# Changing a minibinder against a Thermoplasmatales nucleotidyl transferase domain protein

The target is a polymerase nucleotidyl transferase domain-containing protein from unclassified Thermoplasmatales.

Target sequence: MELIVKRAIRRKWVFENLQDHLRNIKAVALKLDESAKVFIFGSVAKSGYLLSSDIDILIVTDIAPEVVISSLWKEGFSDPFEFHVRNKQFAELYRKEYGLTEV

Starting binder: EKEYSFREIYKKIFRFLRRKAKEKNRIKALELIEEIMKDPGGGPFASDIVILFRLLGSDEEEFKKDLSDFLGHKGYKDFYEQLVDFWRFIRQ

Predicted complex (target, then binder):
């Protein structure tokens, strides 16, 4: 019960401050790779989200996923974010399926 | 009957899709699977799984057959209906 309440409070804060979080996520990615691109997709990108929704982030870079994601975790970006770190070729599969909104 | 979290369900679907991609020699699907496996923790996500279903291109009857064969070997029969519903959902 208490963990569910804490998770709900955190998720509400993240969603209410989403643009600030996205800006900071992009800043982390650009520090690692100045040519990186950051996108949001899925239900949150289409404004059809719920507090139970995860936030799909696509980071397009050749930097190893473990380096990018561990850097994001160190900066406190975890739940509700779902990070996808892909090169340009694989990133196009996500664009085709969902469409992408650039951060 | 065991209750699975959505994350546990997605991991089981991912194992199924990986086996199917290997058995059918689906190179593009196998390449994406390898990239997804490089992500530390948290995945595969539902959005990854949808793309893999698209790459594998199964019709409903092929999917049901492959899933039935997989679940019979792995003892996952208790969520067969949920997986068929998920597959139908992603095909809209």
């Amino acid at each position: 019960m208490e963990l569910i309440v804490k998770r709900a409070i955190r998720r509400k804060w993240v969603f209410e401050n989403l643009q600030d979080h996205l800006r900071n996520i992009k800043a982390v990615a650009l520090k690692l790779d100045e040519s990186a691109k950051v996108f949001i997709f899925g239900s949150v990108a289409k404004s059809g989200y719920l507090l139970s929704s995860d936030i799909d982030i696509l980071i397009v870079t050749d930097i190893a996923p473990e380096v990018v994601i561990s850097s994001l975790w160190k900066e406190g970006f975890s739940d509700p974010f779902e990070f996808h770190v892909r090169n340009k070729q694989f990133a196009e599969l996500y664009r085709k399926e969902y469409g992408l909104t650039e951060v | 009957e065991k209750e699975y979290s959505f994350r546990e369900i997605y991991k089981k679907i991912f194992r199924f899709l990986r086996r199917k991609a290997k058995e059918k020699n689906r190179i593009k699907a196998l390449e994406l699977i390898e990239e997804i496996m490089k992500d530390p923790g948290g995945g595969p996500f539902a959005s990854d799984i949808v793309i893999l279903f698209r790459l594998l291109g199964s019709d409903e009857e092929e999917f049901k057959k492959d899933l039935s064969d997989f679940l019979g070997h792995k003892g996952y029969k208790d969520f067969y209906e949920q997986l068929v519903d998920f597959w139908r959902f992603i095909r809209q």

All structures and rankings here are computed predictions, and none has been tested by experiment.

## Glu31Asn/Leu55Met

Glu31, in the binder's second helix, rests against target Phe90, while Leu55, in its third, touches target Leu93. The variant ranks far lower than the starting design and has no reliable pose. Asparagine is shorter and less suited to a helix, and methionine is more flexible than leucine, so either could loosen the fit.

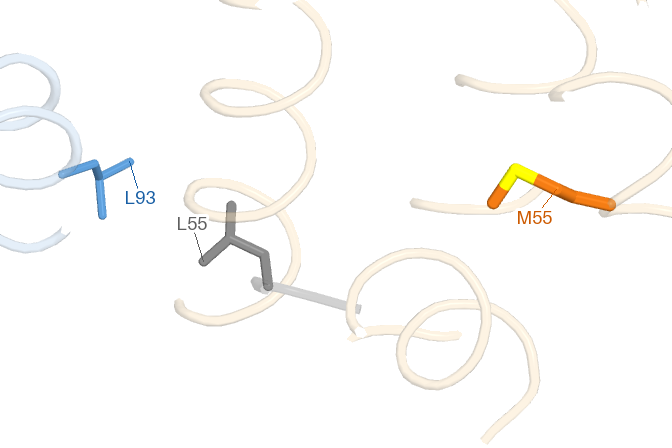
Leu55Met near target Leu93, overlaid on the earlier pose, with the old side chain gray, the new one orange and the target's residues blue. The close-ups each come from a single predicted structure, whose polar contacts are dashed; the text goes by what most predictions agree on, which may be fewer bonds.

## Glu31Gly/Glu35Asp

These binder glutamates sit a turn apart, both against target Phe90. The result is a much lower rank, with no dependable placement on the target. Glutamate's methylene groups can cover an aromatic ring, and both changes probably remove some of that cover while weakening the helix.

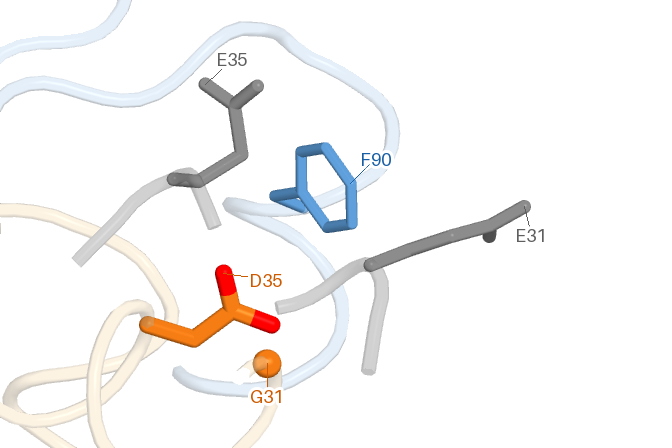
Glu31Gly and Glu35Asp by target Phe90, superimposed on the earlier pose.

## Glu35Pro

Here Glu35 alone changes, again at the contact with target Phe90. This variant also ranks far lower, and its pose is uncertain. Proline cannot donate a backbone hydrogen bond, so it likely distorts the second helix where it meets the target.

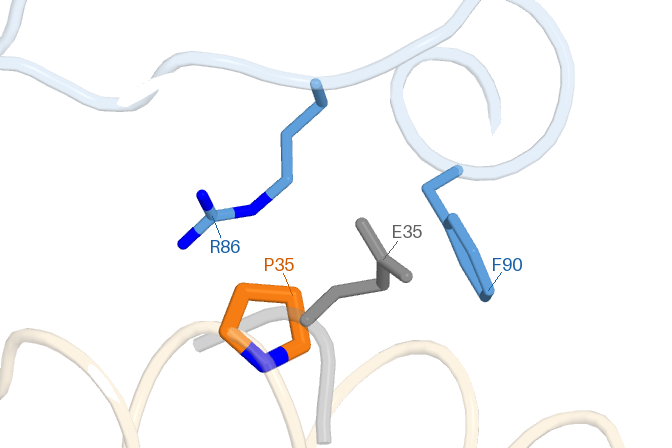
Glu35Pro overlaid on the earlier pose, with target Arg86 and Phe90.

## Phe6Arg/Asp48Glu

Phe6, in the binder's first helix, has no lasting target contact. Asp48, in the third, hydrogen-bonds to target His84 and Tyr94 and forms a salt bridge with target Arg86. The pair ranks higher and becomes the best design so far.

Glu48 keeps those polar links and also packs against His84 and Tyr94. The pose shifts, and binder Asp39 leaves target Ile69. Arg6 stays clear of the target, so the extra reach of glutamate is the likelier explanation, though the changes are not separated.

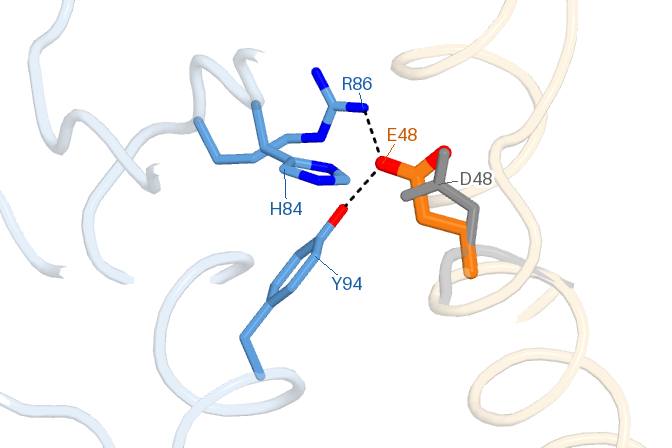
Asp48Glu among target His84, Arg86 and Tyr94.

## Ile51Met/Val84Ala

Binder Ile51 nestles among target Leu93, Tyr94, Glu97 and Tyr98, whereas Val84, in the fifth helix, has no regular contact. The variant falls far below the best design so far and cannot be placed with confidence. Methionine may fit less snugly than branched isoleucine, or the small alanine may weaken the binder's own packing.

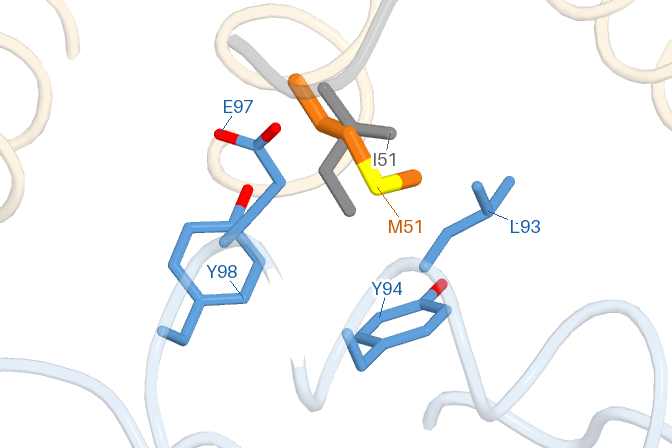
Ile51Met with target Leu93, Tyr94, Glu97 and Tyr98.

## Gly42Ala

Gly42 lies in the loop between the binder's second and third helices, without consistent target contact. Adding a methyl group gives a far lower rank and no trustworthy pose. The contacts do not explain this, although alanine does restrict the shapes a loop can take.

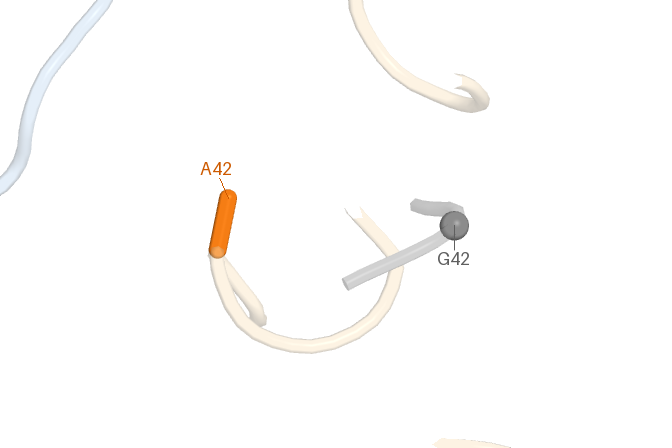
Gly42Ala superimposed on the earlier pose, with no target residue near enough to draw.

## Leu32Phe

Leu32, in the binder's second helix, leans on target Phe90. Phenylalanine here ranks higher and is carried forward.

The ring keeps Phe90 and extends to target Leu93 and Tyr94, probably covering more of this hydrophobic helix face. Binder Ser47 and Arg54 pick up packing against target Phe41 and Glu97, respectively, while binder Glu48 stops packing on target His84.

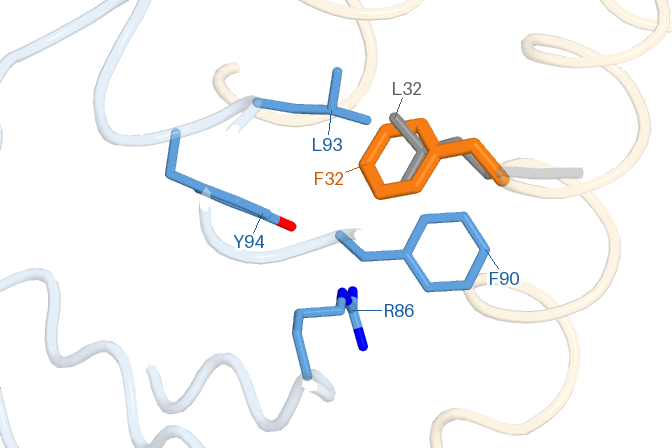
Leu32Phe beside target Arg86, Phe90, Leu93 and Tyr94.

## Gly42Ala/Ile90Ser

Neither binder Gly42 nor Ile90, in the C-terminal tail, touches the target consistently. Together the changes rank higher, and both enter the best design so far.

Ala42 still has no steady contact, but Ser90 hydrogen-bonds to target Glu97 and lies against it and Tyr98. Binder Arg91 also meets Glu97, including a backbone-to-backbone hydrogen bond, and binder Phe86 reaches Tyr98. Binder Pro40 loses target Trp73, and binder Val50 loses Glu97. A small polar residue plausibly lets the tail settle onto the target. Ala42 is evidently tolerable in this setting, despite its earlier result.

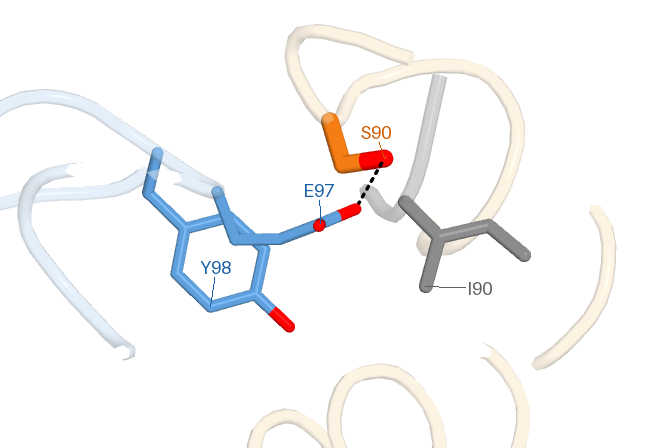
Ile90Ser near target Glu97 and Tyr98, with the old binder laid onto the new pose.

## Phe32Lys/Pro40Val/Arg91Asn

Binder Phe32 covers target Phe90, Leu93 and Tyr94; Pro40 touches target Pro65, Glu66 and Ile69; and Arg91 holds target Glu97. The ranking drops steeply, and no convincing pose emerges. A charged lysine on the hydrophobic patch is an obvious suspect, but a looser loop or tail could also contribute.

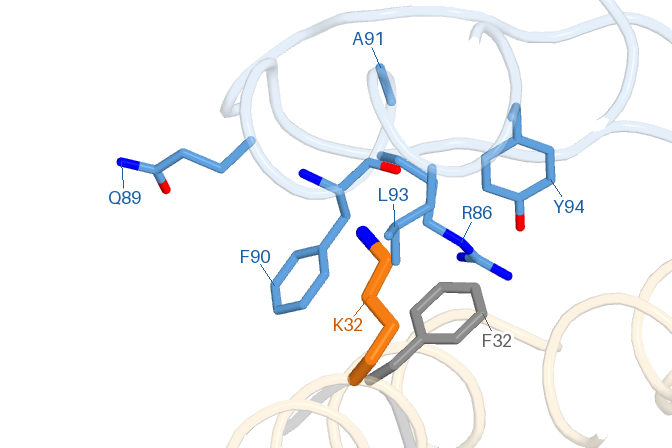
Phe32Lys overlaid on the earlier pose, with target Arg86, Gln89, Phe90, Ala91, Leu93 and Tyr94.

## Ile36Ala/Ser90Asp

Ile36, in the binder's second helix, only grazes target Arg86. Ser90 hydrogen-bonds to target Glu97 and touches Tyr98. This combination ranks far lower, with its placement unresolved. Aspartate would put a negative charge beside Glu97, which probably repels it, and trimming Ile36 may cost internal packing.

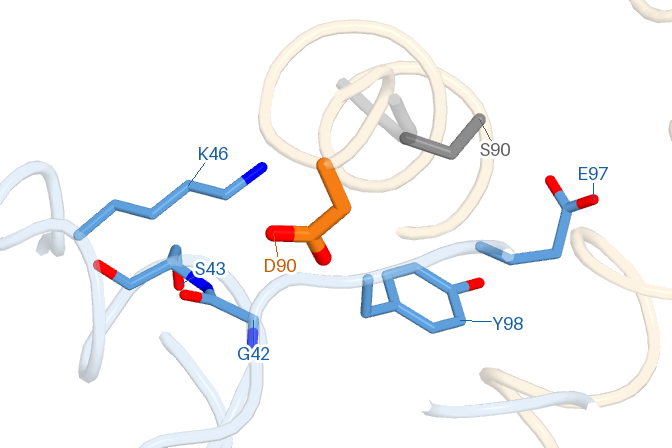
Ser90Asp with target Gly42, Ser43, Lys46, Glu97 and Tyr98.

## Ile51Met/Ser90Asn

Binder Ile51 sits among target Leu93, Tyr94, Glu97 and Tyr98, and Ser90 contacts the latter two. The variant ranks lower.

Met51 retains the same neighbours, and Asn90 still hydrogen-bonds to Glu97 but no longer packs against it. Binder Arg91 loses its hold on Glu97, and binder Pro40 leaves target Pro65. The larger asparagine may displace the tail, though methionine may share responsibility.

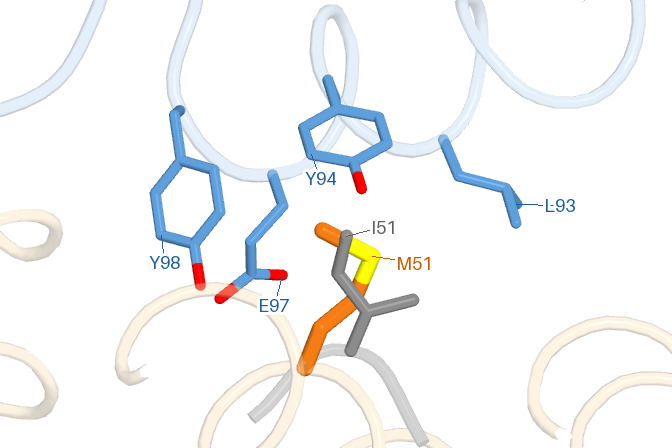
Ile51Met amid target Leu93, Tyr94, Glu97 and Tyr98.

## Arg6His

Arg6, in the binder's first helix, has no persistent target contact. The rank is essentially unchanged, and arginine stays. His6 makes no steady contact either, suggesting that this position contributes little to the interface.

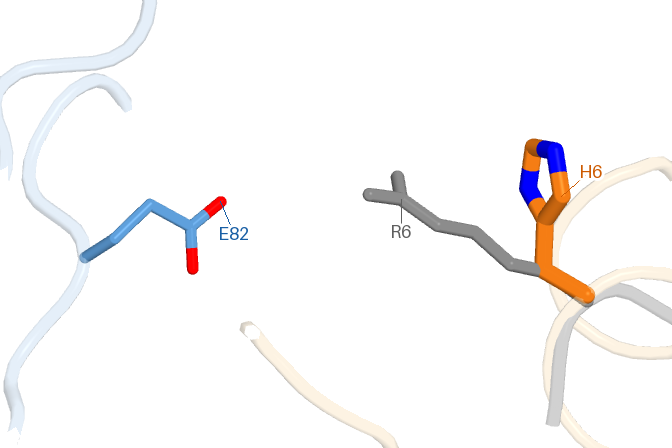
Arg6His, with target Glu82.

## Pro44Glu/Ile51Lys/Phe89Thr

Binder loop residue Pro44 rests on target Glu82 and His84, Ile51 meets target Leu93, Tyr94, Glu97 and Tyr98, and Phe89 touches target Ser43. A far lower rank follows, without a credible pose. Each change has a possible cost: Glu44 brings like charge toward Glu82, Lys51 puts charge in a largely hydrophobic site, and Thr89 removes an aromatic surface.

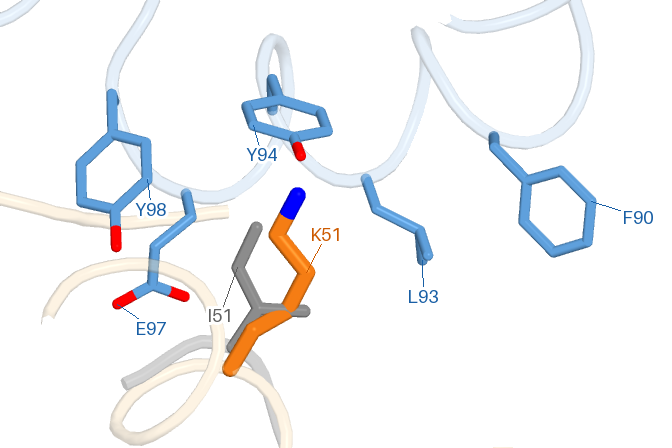
Ile51Lys superimposed on the earlier pose, with target Phe90, Leu93, Tyr94, Glu97 and Tyr98.

## Glu31Leu/Lys38Pro/Leu55Phe

Binder Glu31 touches target Phe90, Lys38 brushes target Pro65 and Glu66, and Leu55 meets target Leu93. The variant ranks much lower.

Leu31 and Phe55 keep their partners, but Pro38 has no steady contact, and binder Pro40 loses target Pro65, Glu66 and Ile69. Proline at the end of the second helix may redirect the following loop, although its effect is not isolated.

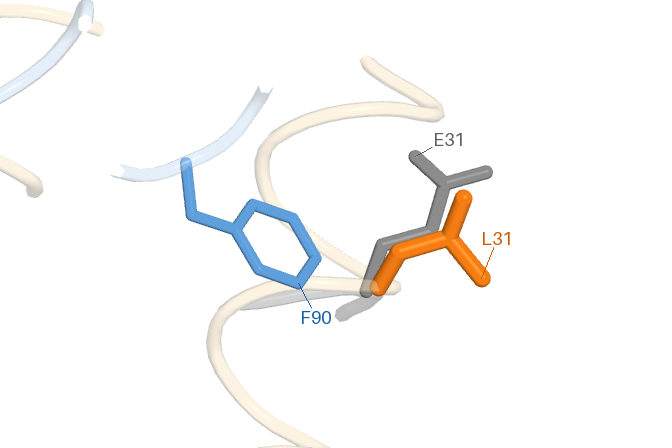
Glu31Leu against target Phe90.

## Gln92Arg

Gln92, the binder's C-terminal residue, makes no sustained target contact. With arginine the design ranks far lower and has no reliable pose. No lost side-chain contact accounts for this; the added bulk or charge might disturb the tail.

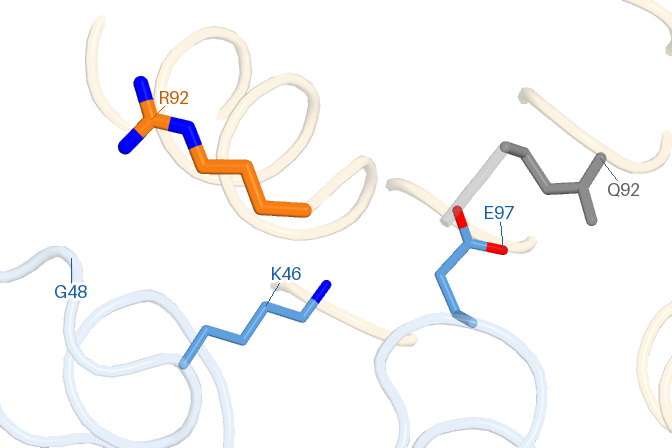
Gln92Arg overlaid on the earlier pose, near target Lys46, Gly48 and Glu97.

## Asp39Gln

Binder loop residue Asp39 forms a salt bridge with target Arg86. Glutamine puts the variant far lower in the ranking.

Gln39 packs against target Pro65 and Ile69 and hydrogen-bonds to Arg86 and the backbone of target Phe83 and Val85. However, the salt bridge is gone, binder Arg54 and Leu55 lose packing on target Glu97 and Leu93, and binder Ser90 loses its hydrogen bond to Glu97. The new local contacts apparently cannot offset the missing charge and the losses elsewhere.

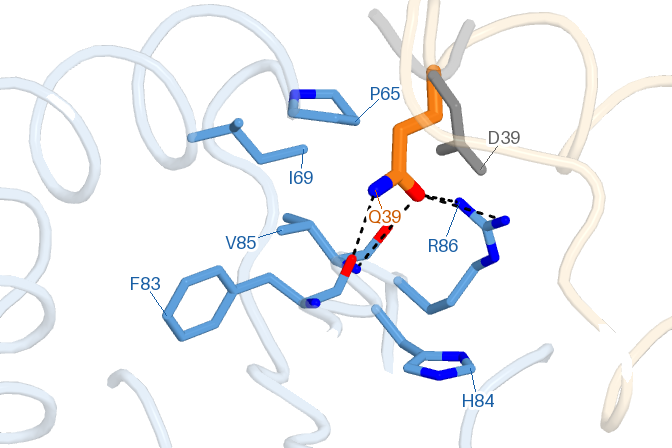
Asp39Gln with target Pro65, Ile69, Phe83, His84, Val85 and Arg86.

## Arg54Lys/Asp69Glu/Phe86Ser

Binder Arg54 packs against target Glu97 and forms a salt bridge with it. Asp69, in the fourth helix, has no regular contact, and Phe86, in the fifth, touches target Tyr98. This variant ranks higher, and all three changes are kept.

Lys54 preserves the salt bridge and packing, while Glu69 stays off the target. Ser86 hydrogen-bonds to Tyr98, through its backbone as well, and binder Val50 now packs on that tyrosine. Binder Ser47 and Ser90 lose their hydrogen bonds to Tyr98 and Glu97, respectively. A small polar partner may suit Tyr98 better, but no change can be credited alone.

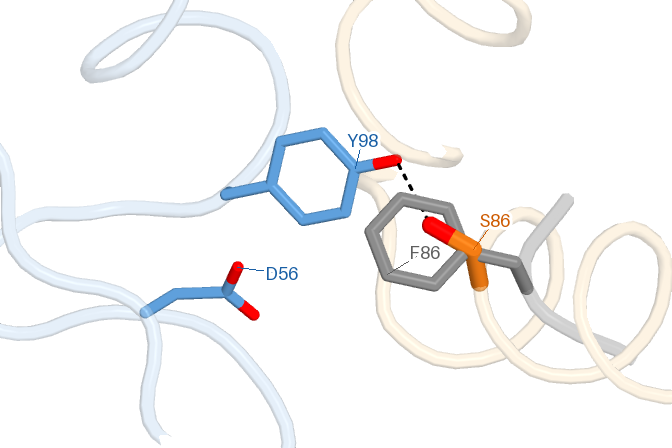
Phe86Ser near target Asp56 and Tyr98.

## The resulting design

That last variant is the best overall, ranking far higher than the start with a confidently predicted interface. It carries Phe6Arg/Leu32Phe/Gly42Ala/Asp48Glu/Arg54Lys/Asp69Glu/Phe86Ser/Ile90Ser.

Final binder: EKEYSRREIYKKIFRFLRRKAKEKNRIKALEFIEEIMKDPGAGPFASEIVILFKLLGSDEEEFKKDLSEFLGHKGYKDFYEQLVDSWRFSRQ

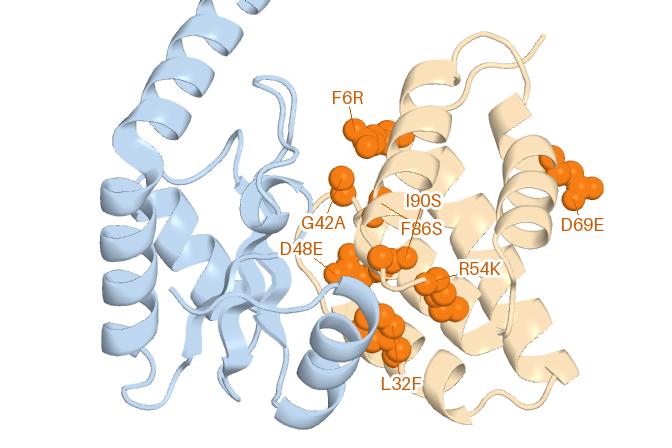
The final complex, with the target pale blue, the binder pale orange and side chains that differ from the start as orange spheres.

## What this target wants from a binder

The predictions favor hydrophobic cover for the target helix bearing Phe90, Leu93 and Tyr94. Phenylalanine at binder position 32 has the clearest support, alongside Ile51 and Leu55, with Glu31 and Glu35 flanking Phe90.

Around target Arg86 they favor acidic binder side chains: Asp39, and Glu48, which also reaches target His84 and Tyr94. In the binder's loop, Pro40 covers target Pro65, Glu66 and Ile69, and Phe45 meets target Glu82 and His84.

At target Glu97 and Tyr98, the favored arrangement has a positive charge at binder position 54, small polar serines at 86 and 90, and a tail whose Phe89 and Arg91 hydrogen-bond to the target through the backbone.

The predictions argue against proline in the second helix, a neutral glutamine at binder position 39 and arginine at 92. More tentatively, since these changes came with others, they disfavor short residues at binder positions 31 and 35, lysine at 32 or 51, methionine at 51, and aspartate or asparagine at 90.